# Fitting an antibody to an acidic surface of TB7.3

How do you bind a surface where carboxylates lie among small hydrophobic patches? Covering an acidic side chain strips away its water, so a binder must offer a positive charge or a hydrogen bond in return, while still fitting the nonpolar groups nearby. This is the problem that the biotinylated protein TB7.3 of Mycobacterium tuberculosis poses for an antibody Fv.

Target sequence: AEDVRAEIVASVLEVVVNEGDQIDKGDVVVLLESMKMEIPVLAEAAGTVSKVAVSVGDVIQAGDLIAVIS

Starting design: VH: EVQLVQSGAEVKKPGASVKVSCKASGYTFAFYRMHWVRQAPGQGLEWIGYIMPYTGIATYARKFQGRVTMTADTSTSTVYMELSSLRSEDTAVYYCARQDKNYNRAFAYWGQGTLVTVSS VL: DVQVTQSPSSLSASVGDRVTITCRSSQSLTNDFGKKSLSWYLHKPGKAPQLLIYEASNRASGVPDRFSGSGSGTDFTLTISSLQPEDFATYYCQQLYSKPFTFGQGTKVEIK

Structure prediction before any mutation:
């Protein structure tokens, strides 16, 4: 399983995946905004999205869980 | 408004290659997979594969492995599909298509299609 | 690979008829989260395919009420409750459960 976590403080602009989606390494999971820059967060391994822990509009901190990929 | 606009029809001889383009607009091109699907005359729709433009990583159906190459140019929001070692059975209309999360990743957006004819 | 098989391969019907098309998959298309990864498309010659139904039973935006989808597991149905002249087309189901994302062979609907 892979925990996808924020590396910086950001707001969530878009959640690209749904729970139950089968995704590949390199797929975009969420799109974040920090300091007026759009920052995609990518899956680092293939798997099924077992949890999405964020919603559009959330402000998240470094270390916060975004999604779990199993 | 999402739009996918493809390059024009091609006529090729067996053994040649063809490269079809699909220019996207109306969304953040780099972050969404682009799929390719074809339909040979009298046949159904057949999935070829997809590319993730941000990474350039492509995934192909086993049938096409080794003959197809997909690339993306994020500066022009354009995906390319190249099919090599063409045979007559590769004659088809080729479509690019994009999944939509709001439709549970169904193929909601399609290009207009590109006819590729392979004849001797 | 997951295969989907449509029936019938073709049919003829009159305007106003109720039309039913079935799609059967080689394995269940319901994942551990209850999603039914089956879509239906309409395809006319010279046009791009058009999404009609996603997740087995949900109409895409702009699709008329006469189109409905149902089913679960391995058996799925597209119904056109009152066939219209513009519904002359070939219809495809597609499984989106696992790669390769296979389509049914198609059902050609002809208006008498």
């Amino acid at each position: 399983a892979e925990d996808v976590r924020a590396e910086i403080v950001a707001s969530v602009l878009e959640v690209v995946v749904n729970e139950g989606d089968q995704i590949d390494k390199g797929d975009v999971v969420v799109l974040l905004e920090s300091m007026k820059m759009e920052i995609p967060v990518l899956a680092e391994a293939a798997g099924t999205v077992s949890k999405v822990a964020v919603s559009v509009g959330d402000v998240i901190q470094a270390g916060d869980l975004i999604a779990v990929i199993s | 408004e999402v739009q996918l606009v493809q390059s024009g029809a091609e006529v090729k001889k067996p053994g040649a290659s063809v490269k079809v383009s699909c220019k996207a607009s109306g969304y953040t091109f780099a972050f969404y997979r682009m799929h390719w699907v074809r339909q040979a005359p009298g046949q159904g729709l057949e999935w070829i594969g997809y590319i993730m433009p941000y990474t350039g990583i492509a995934t192909y159906a086993r049938k096409f492995q080794g003959r197809v190459t997909m690339t993306a140019d994020t500066s022009t929001s354009t995906v390319y599909m190249e099919l090599s070692s063409l045979r007559s059975e590769d004659t088809a209309v080729y479509y690019c298509a994009r999944q939509d999360k709001n439709y549970n990743r169904a193929f909601a957006y399609w290009g207009q299609g590109t006819l590729v004819t392979v004849s001797s | 690979d997951v295969q989907v098989t449509q029936s019938p391969s073709s049919l003829s019907a009159s305007v106003g008829d109720r039309v039913t098309i079935t799609c059967r998959s080689s394995q269940s298309l319901t994942n551990d989260f209850g999603k039914k990864s089956l879509s239906w498309y309409l395809h006319k010659p010279g046009k791009a395919p058009q999404l009609l139904i996603y997740e087995a039973s949900n109409r895409a935006s702009g699709v008329p009420d006469r189109f409905s989808g149902s089913g679960s597991g391995t058996d799925f149905t597209l119904t056109i409750s009152s066939l219209q002249p513009e519904d002359f087309a070939t219809y495809y189901c597609q499984q989106l459960y696992s790669k390769p994302f296979t389509f049914g062979q198609g059902t050609k609907v002809e208006i008498k």

Every structure and binding outcome here comes from computation, and none from experiment. Binder residues carry the prefix VH or VL, and unprefixed residues belong to the target. Numbering runs sequentially along each chain. Each design is compared with the working design, the best one so far.

## 1. VH R33K

VH R33, in CDR-H1, forms a salt bridge with D27. What happens when lysine supplies the charge instead?

Result: The design is predicted to bind better and becomes the working design. VH K33 bridges both D24 and D27, and elsewhere VH T28 gains a hydrogen bond to E14. Lysine's compact charged tip may suit the space between these aspartates.

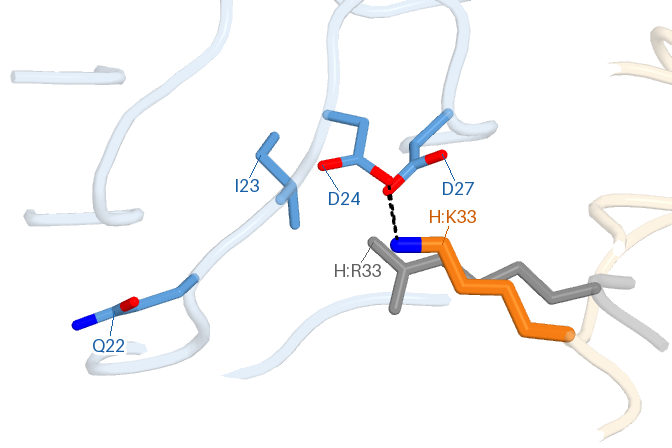
VH R33K near D24 and D27, with the old side chain gray, the new one orange and target residues blue. The close-ups each come from a single predicted structure, whose polar contacts are dashed; the text follows the consensus of the predictions, so the two can differ.

## 2. VL F33Y

VL F33, in CDR-L1, rests against G20, T48 and S50. Does adding a hydroxyl to its ring matter?

Result: Predicted binding is about the same, so phenylalanine stays. Tyrosine still lies against T48 and S50, while VL K35 takes up contact with G20. The hydroxyl appears to find no useful partner.

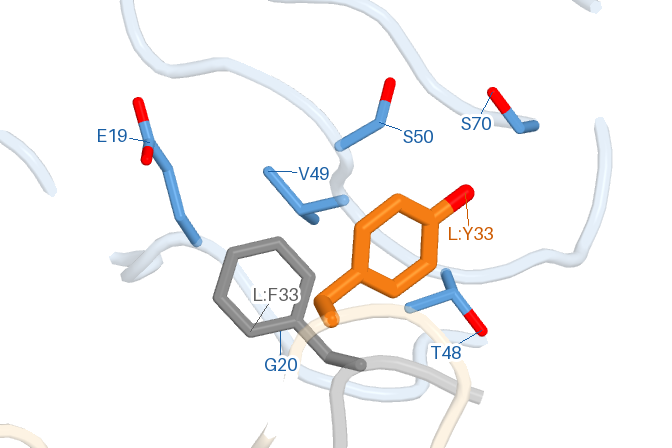
VL F33Y beside G20, T48 and S50.

## 3. VL N31H

VL N31, in the same loop, only grazes G20. What does a larger polar side chain do here?

Result: There is no clear predicted change, and the mutation is left behind. Histidine merely brushes G20 and Q22. VH R105 trades its bonds to D21 and the V16 backbone for contact with Q22, perhaps an even exchange.

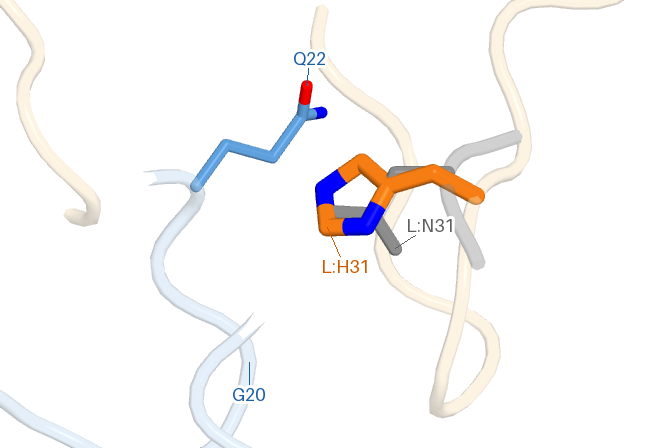
VL N31H near G20 and Q22.

## 4. VL F33S

Serine removes the ring that VL F33 lays across G20, T48 and S50. How does the interface respond?

Result: The design is predicted to bind about as well, and the working design stands. Serine makes only glancing contact with E19 and G20, so the ring seems dispensable in this setting.

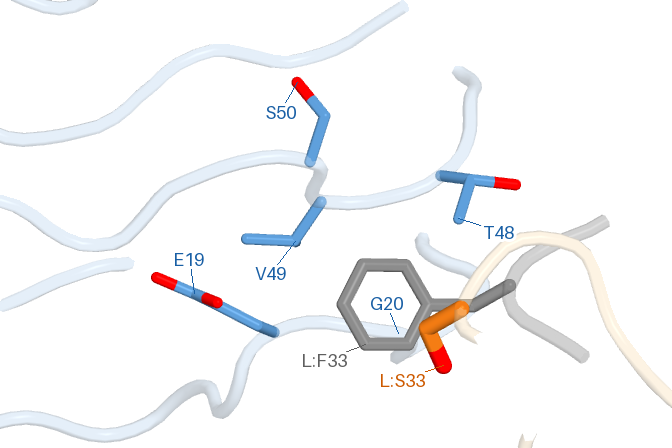
VL F33S with E19, G20, T48 and S50.

## 5. VH K33S and VL Y97T

VH K33 pairs with D24 and D27, while VL Y97, in CDR-L3, scarcely reaches Q22. What if both become small hydroxyl-bearing residues?

Result: This is a predicted loss, and neither mutation is kept. VH S33 loses the salt bridges and only skims D27, while VL T97 remains marginal at Q22. The missing charge is the likelier cause, although neither mutation is tested alone.

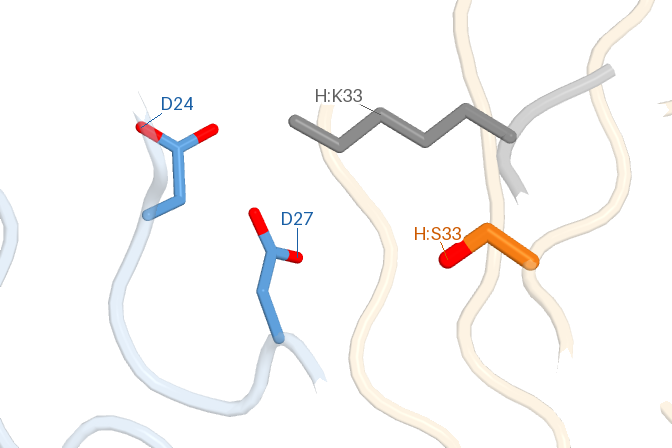
VH K33S facing D24 and D27.

## 6. VH T28N

VH T28, in CDR-H1, hydrogen-bonds to E14. How does an amide compare with its hydroxyl?

Result: Predicted binding holds level, so threonine remains. Asparagine also bonds to E14, which suggests that either neutral donor does much the same job.

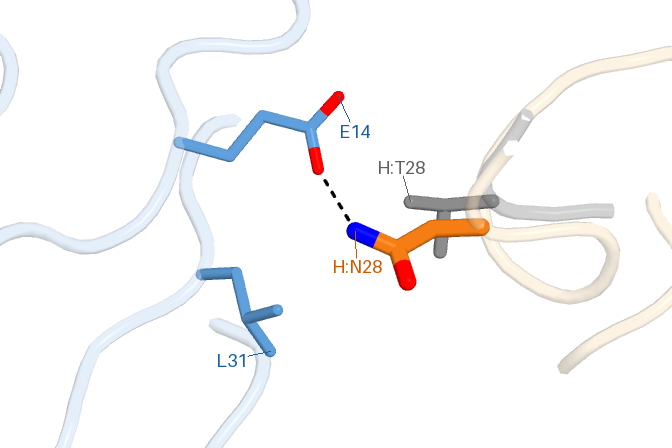
VH T28N near E14 and L31.

## 7. VH K101Y and VL K99S

VH K101, in CDR-H3, lies along V16 and N18, hydrogen-bonds to the V15 backbone, and bonds to N18 through its own backbone. VL K99, in CDR-L3, forms a salt bridge with D24. What follows when tyrosine and serine replace these lysines?

Result: The design is predicted to bind far worse and is set aside. VH Y101 nestles against V16, V17, D21 and I23, keeps the backbone bond to N18 and hydrogen-bonds to D27. VL S99 has no lasting contact. The new packing probably cannot repay the loss of positive charge against an acidic surface, but each mutation's share is unknown.

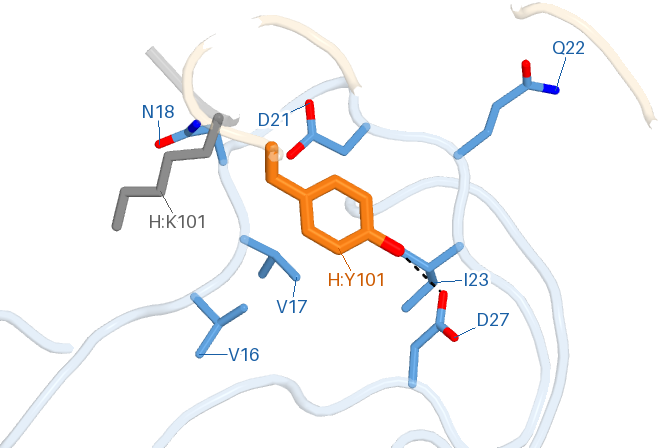
VH K101Y among V16, V17, N18, D21, I23 and D27.

## 8. VH K101R and VL D32S

VH K101 contacts V15, V16 and N18, whereas VL D32, in CDR-L1, has no stable partner on the target. What if the first becomes arginine and the second sheds its charge?

Result: Predicted binding is worse, so the working design is unchanged. VH R101 forms a salt bridge with E14 and still touches V16, but the hydrogen bonds to V15 and N18 disappear and the antibody shifts on the target. VL S32 stays unengaged.

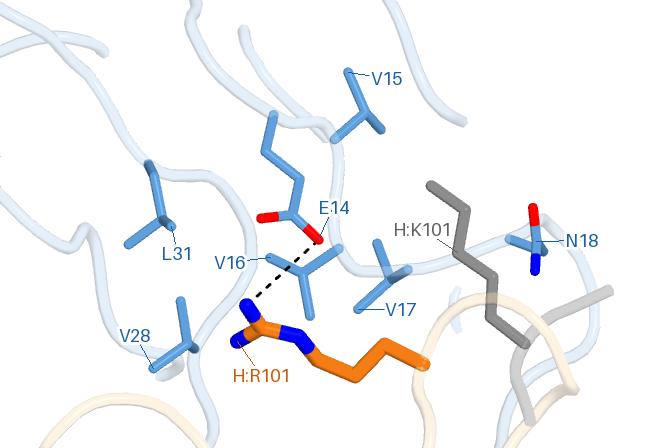
VH K101R beside E14, V15, V16 and N18.

## 9. VL D32S

VL D32 makes no consistent contact with the target. What does its mutation to serine do alone?

Result: The prediction is essentially unchanged, and aspartate stays. Serine just brushes T48. This points to VH K101R as the source of the previous predicted loss, possibly because arginine's broad tip fits poorly where lysine meets the target backbone.

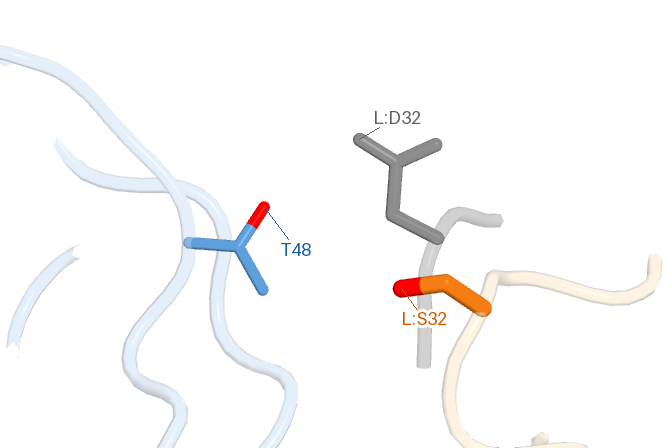
VL D32S near T48.

## 10. VH T28R and VL Y97W

VH T28 hydrogen-bonds to E14, and VL Y97 sits at the edge of Q22's reach. What comes of enlarging both?

Result: A slight predicted gain makes this the working design, with both mutations kept. VH R28 forms salt bridges with E14 and E38 and leans on L31, while VL W97 has no persistent contact. The contacts suggest that arginine's reach and charge help, but its effect is not isolated.

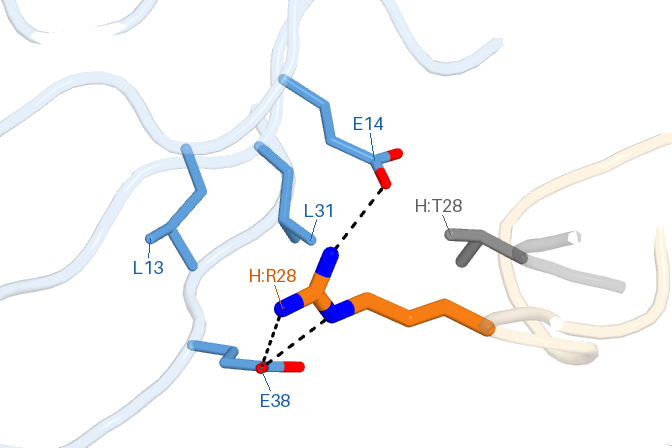
VH T28R with E14, L31 and E38.

## 11. VH R28T and VH K33R

VH R28 engages E14, E38 and L31, and VH K33 pairs with D24 and D27. What happens if both revert while VL W97 stays?

Result: The predicted loss is large, and both reversions are dropped. VH T28 has no steady hold on the target, although VH R33 still bridges D24 and D27. Losing the VH R28 contacts and lysine's apparently better fit may both contribute. VL W97 alone does not sustain the predicted gains.

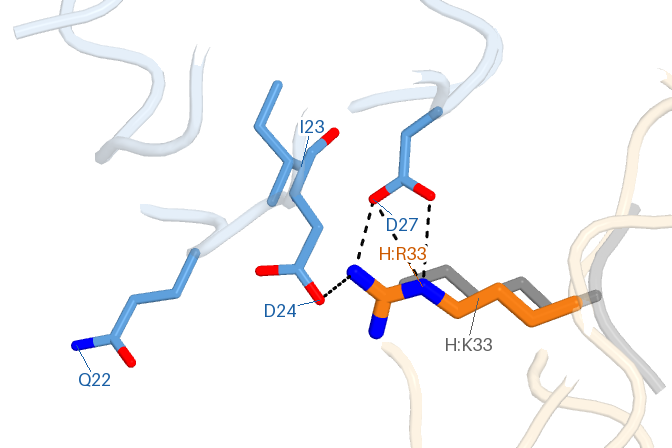
VH K33R facing D24 and D27.

## 12. VL F33T

VL F33 still covers G20, T48 and S50. How does a small, branched side chain fare there?

Result: This design is predicted to bind worse, so phenylalanine is retained. Threonine makes only faint contact with G20. Lost packing cannot be the whole explanation, since serine is tolerated in design 4. Branching or the changed working design may matter, but the contacts do not settle it.

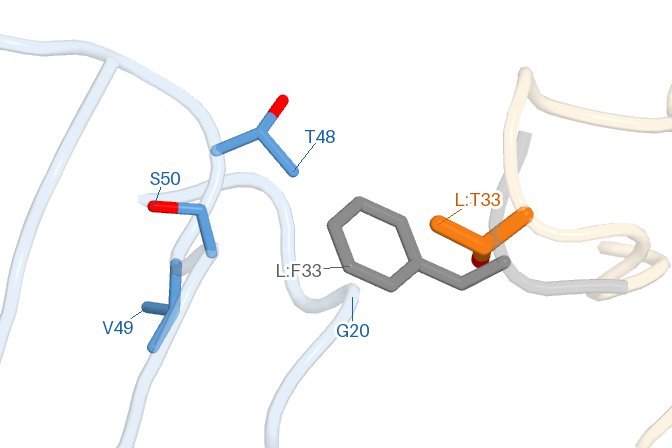
VL F33T beside G20, T48 and S50.

## 13. VH M52H

VH M52, in CDR-H2, sits against V28. What if a polar ring replaces this flexible, nonpolar chain?

Result: The mutation brings a predicted gain and joins the working design. VH H52 rests on G26 and hydrogen-bonds to both the side chain and the backbone of D27. Meanwhile, VH K101 exchanges its V15 contacts for a salt bridge with E14. Histidine plausibly satisfies polar groups on this target loop that methionine can only cover.

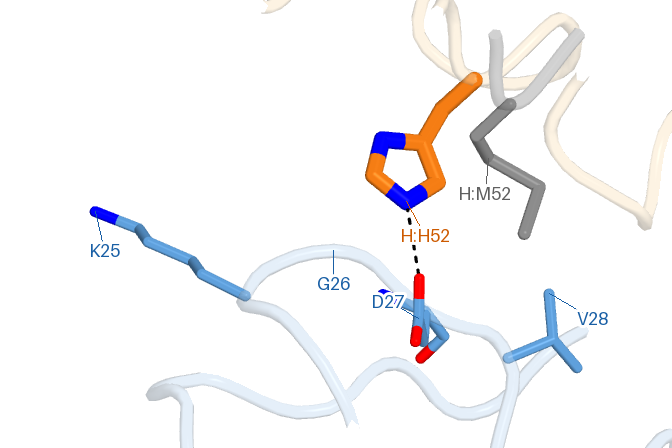
VH M52H against G26, D27 and V28.

## 14. VH R105H

VH R105, in CDR-H3, now lies against Q22, hydrogen-bonds to its backbone and forms a salt bridge with D24. How does the shorter, mostly neutral histidine compare?

Result: The two are predicted to bind about equally, and arginine stays. VH H105 hydrogen-bonds to D21, VH K101 regains its bond to V15, and VH K33 loses its bridge to D24. These rearrangements may roughly cancel.

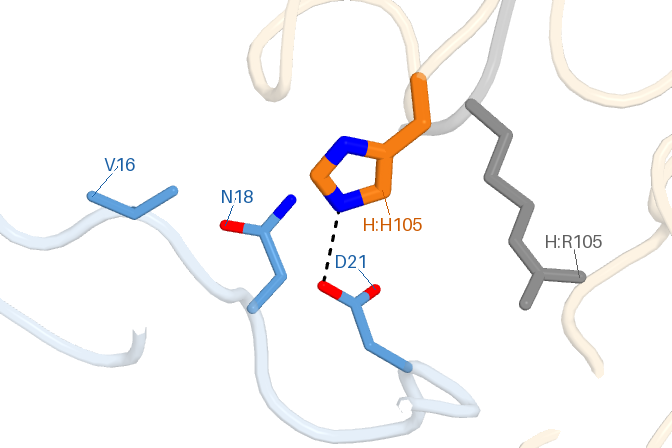
VH R105H near V16, N18 and D21, with the old binder laid onto the new pose.

## What this target wants from a binder

Design 13 is the best overall. It carries VH T28R, VH R33K, VH M52H and VL Y97W, and is predicted to bind far better than the start, with a confidently modelled interface.

Final design: VH: EVQLVQSGAEVKKPGASVKVSCKASGYRFAFYKMHWVRQAPGQGLEWIGYIHPYTGIATYARKFQGRVTMTADTSTSTVYMELSSLRSEDTAVYYCARQDKNYNRAFAYWGQGTLVTVSS VL: DVQVTQSPSSLSASVGDRVTITCRSSQSLTNDFGKKSLSWYLHKPGKAPQLLIYEASNRASGVPDRFSGSGSGTDFTLTISSLQPEDFATYYCQQLWSKPFTFGQGTKVEIK

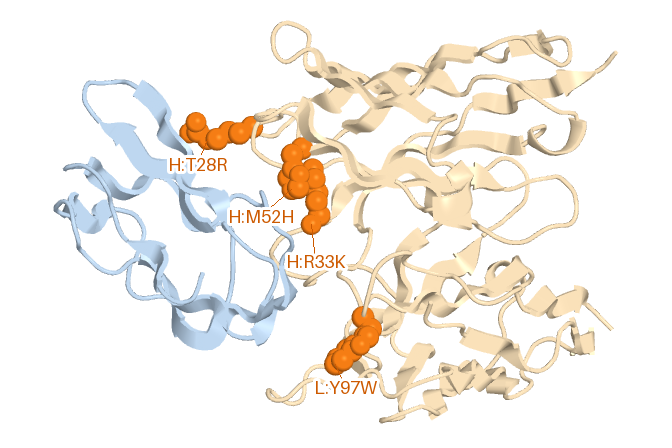
The whole final complex, with the target pale blue, the binder pale orange and side chains that differ from the start as orange spheres.

The predictions favor positive charges placed where they can reach the target's acids: VH K33 at D24 and D27, VL K99 at D24, VH K101 at E14 and, more tentatively, VH R28 at E38. Shape appears to matter alongside charge, since lysine is preferred to arginine at VH 33 and probably at VH 101. At VH 52, they favor a histidine that can hydrogen-bond to D27.

Aromatic residues cover the nonpolar patches. VH F31 lies on V28, L31 and P40, VH Y32 on V16, and VH Y54 on P40, although none of these is mutated here. VL 33 accepts phenylalanine, tyrosine or serine, and the mutations tried at VL 31, VL 32 and VH 105 make little predicted difference.

The predictions argue against threonine at VL 33. They also caution against neutral replacements for the lysines at VH 33, VH 101 and VL 99, even where new packing appears, though that evidence comes only from paired mutations.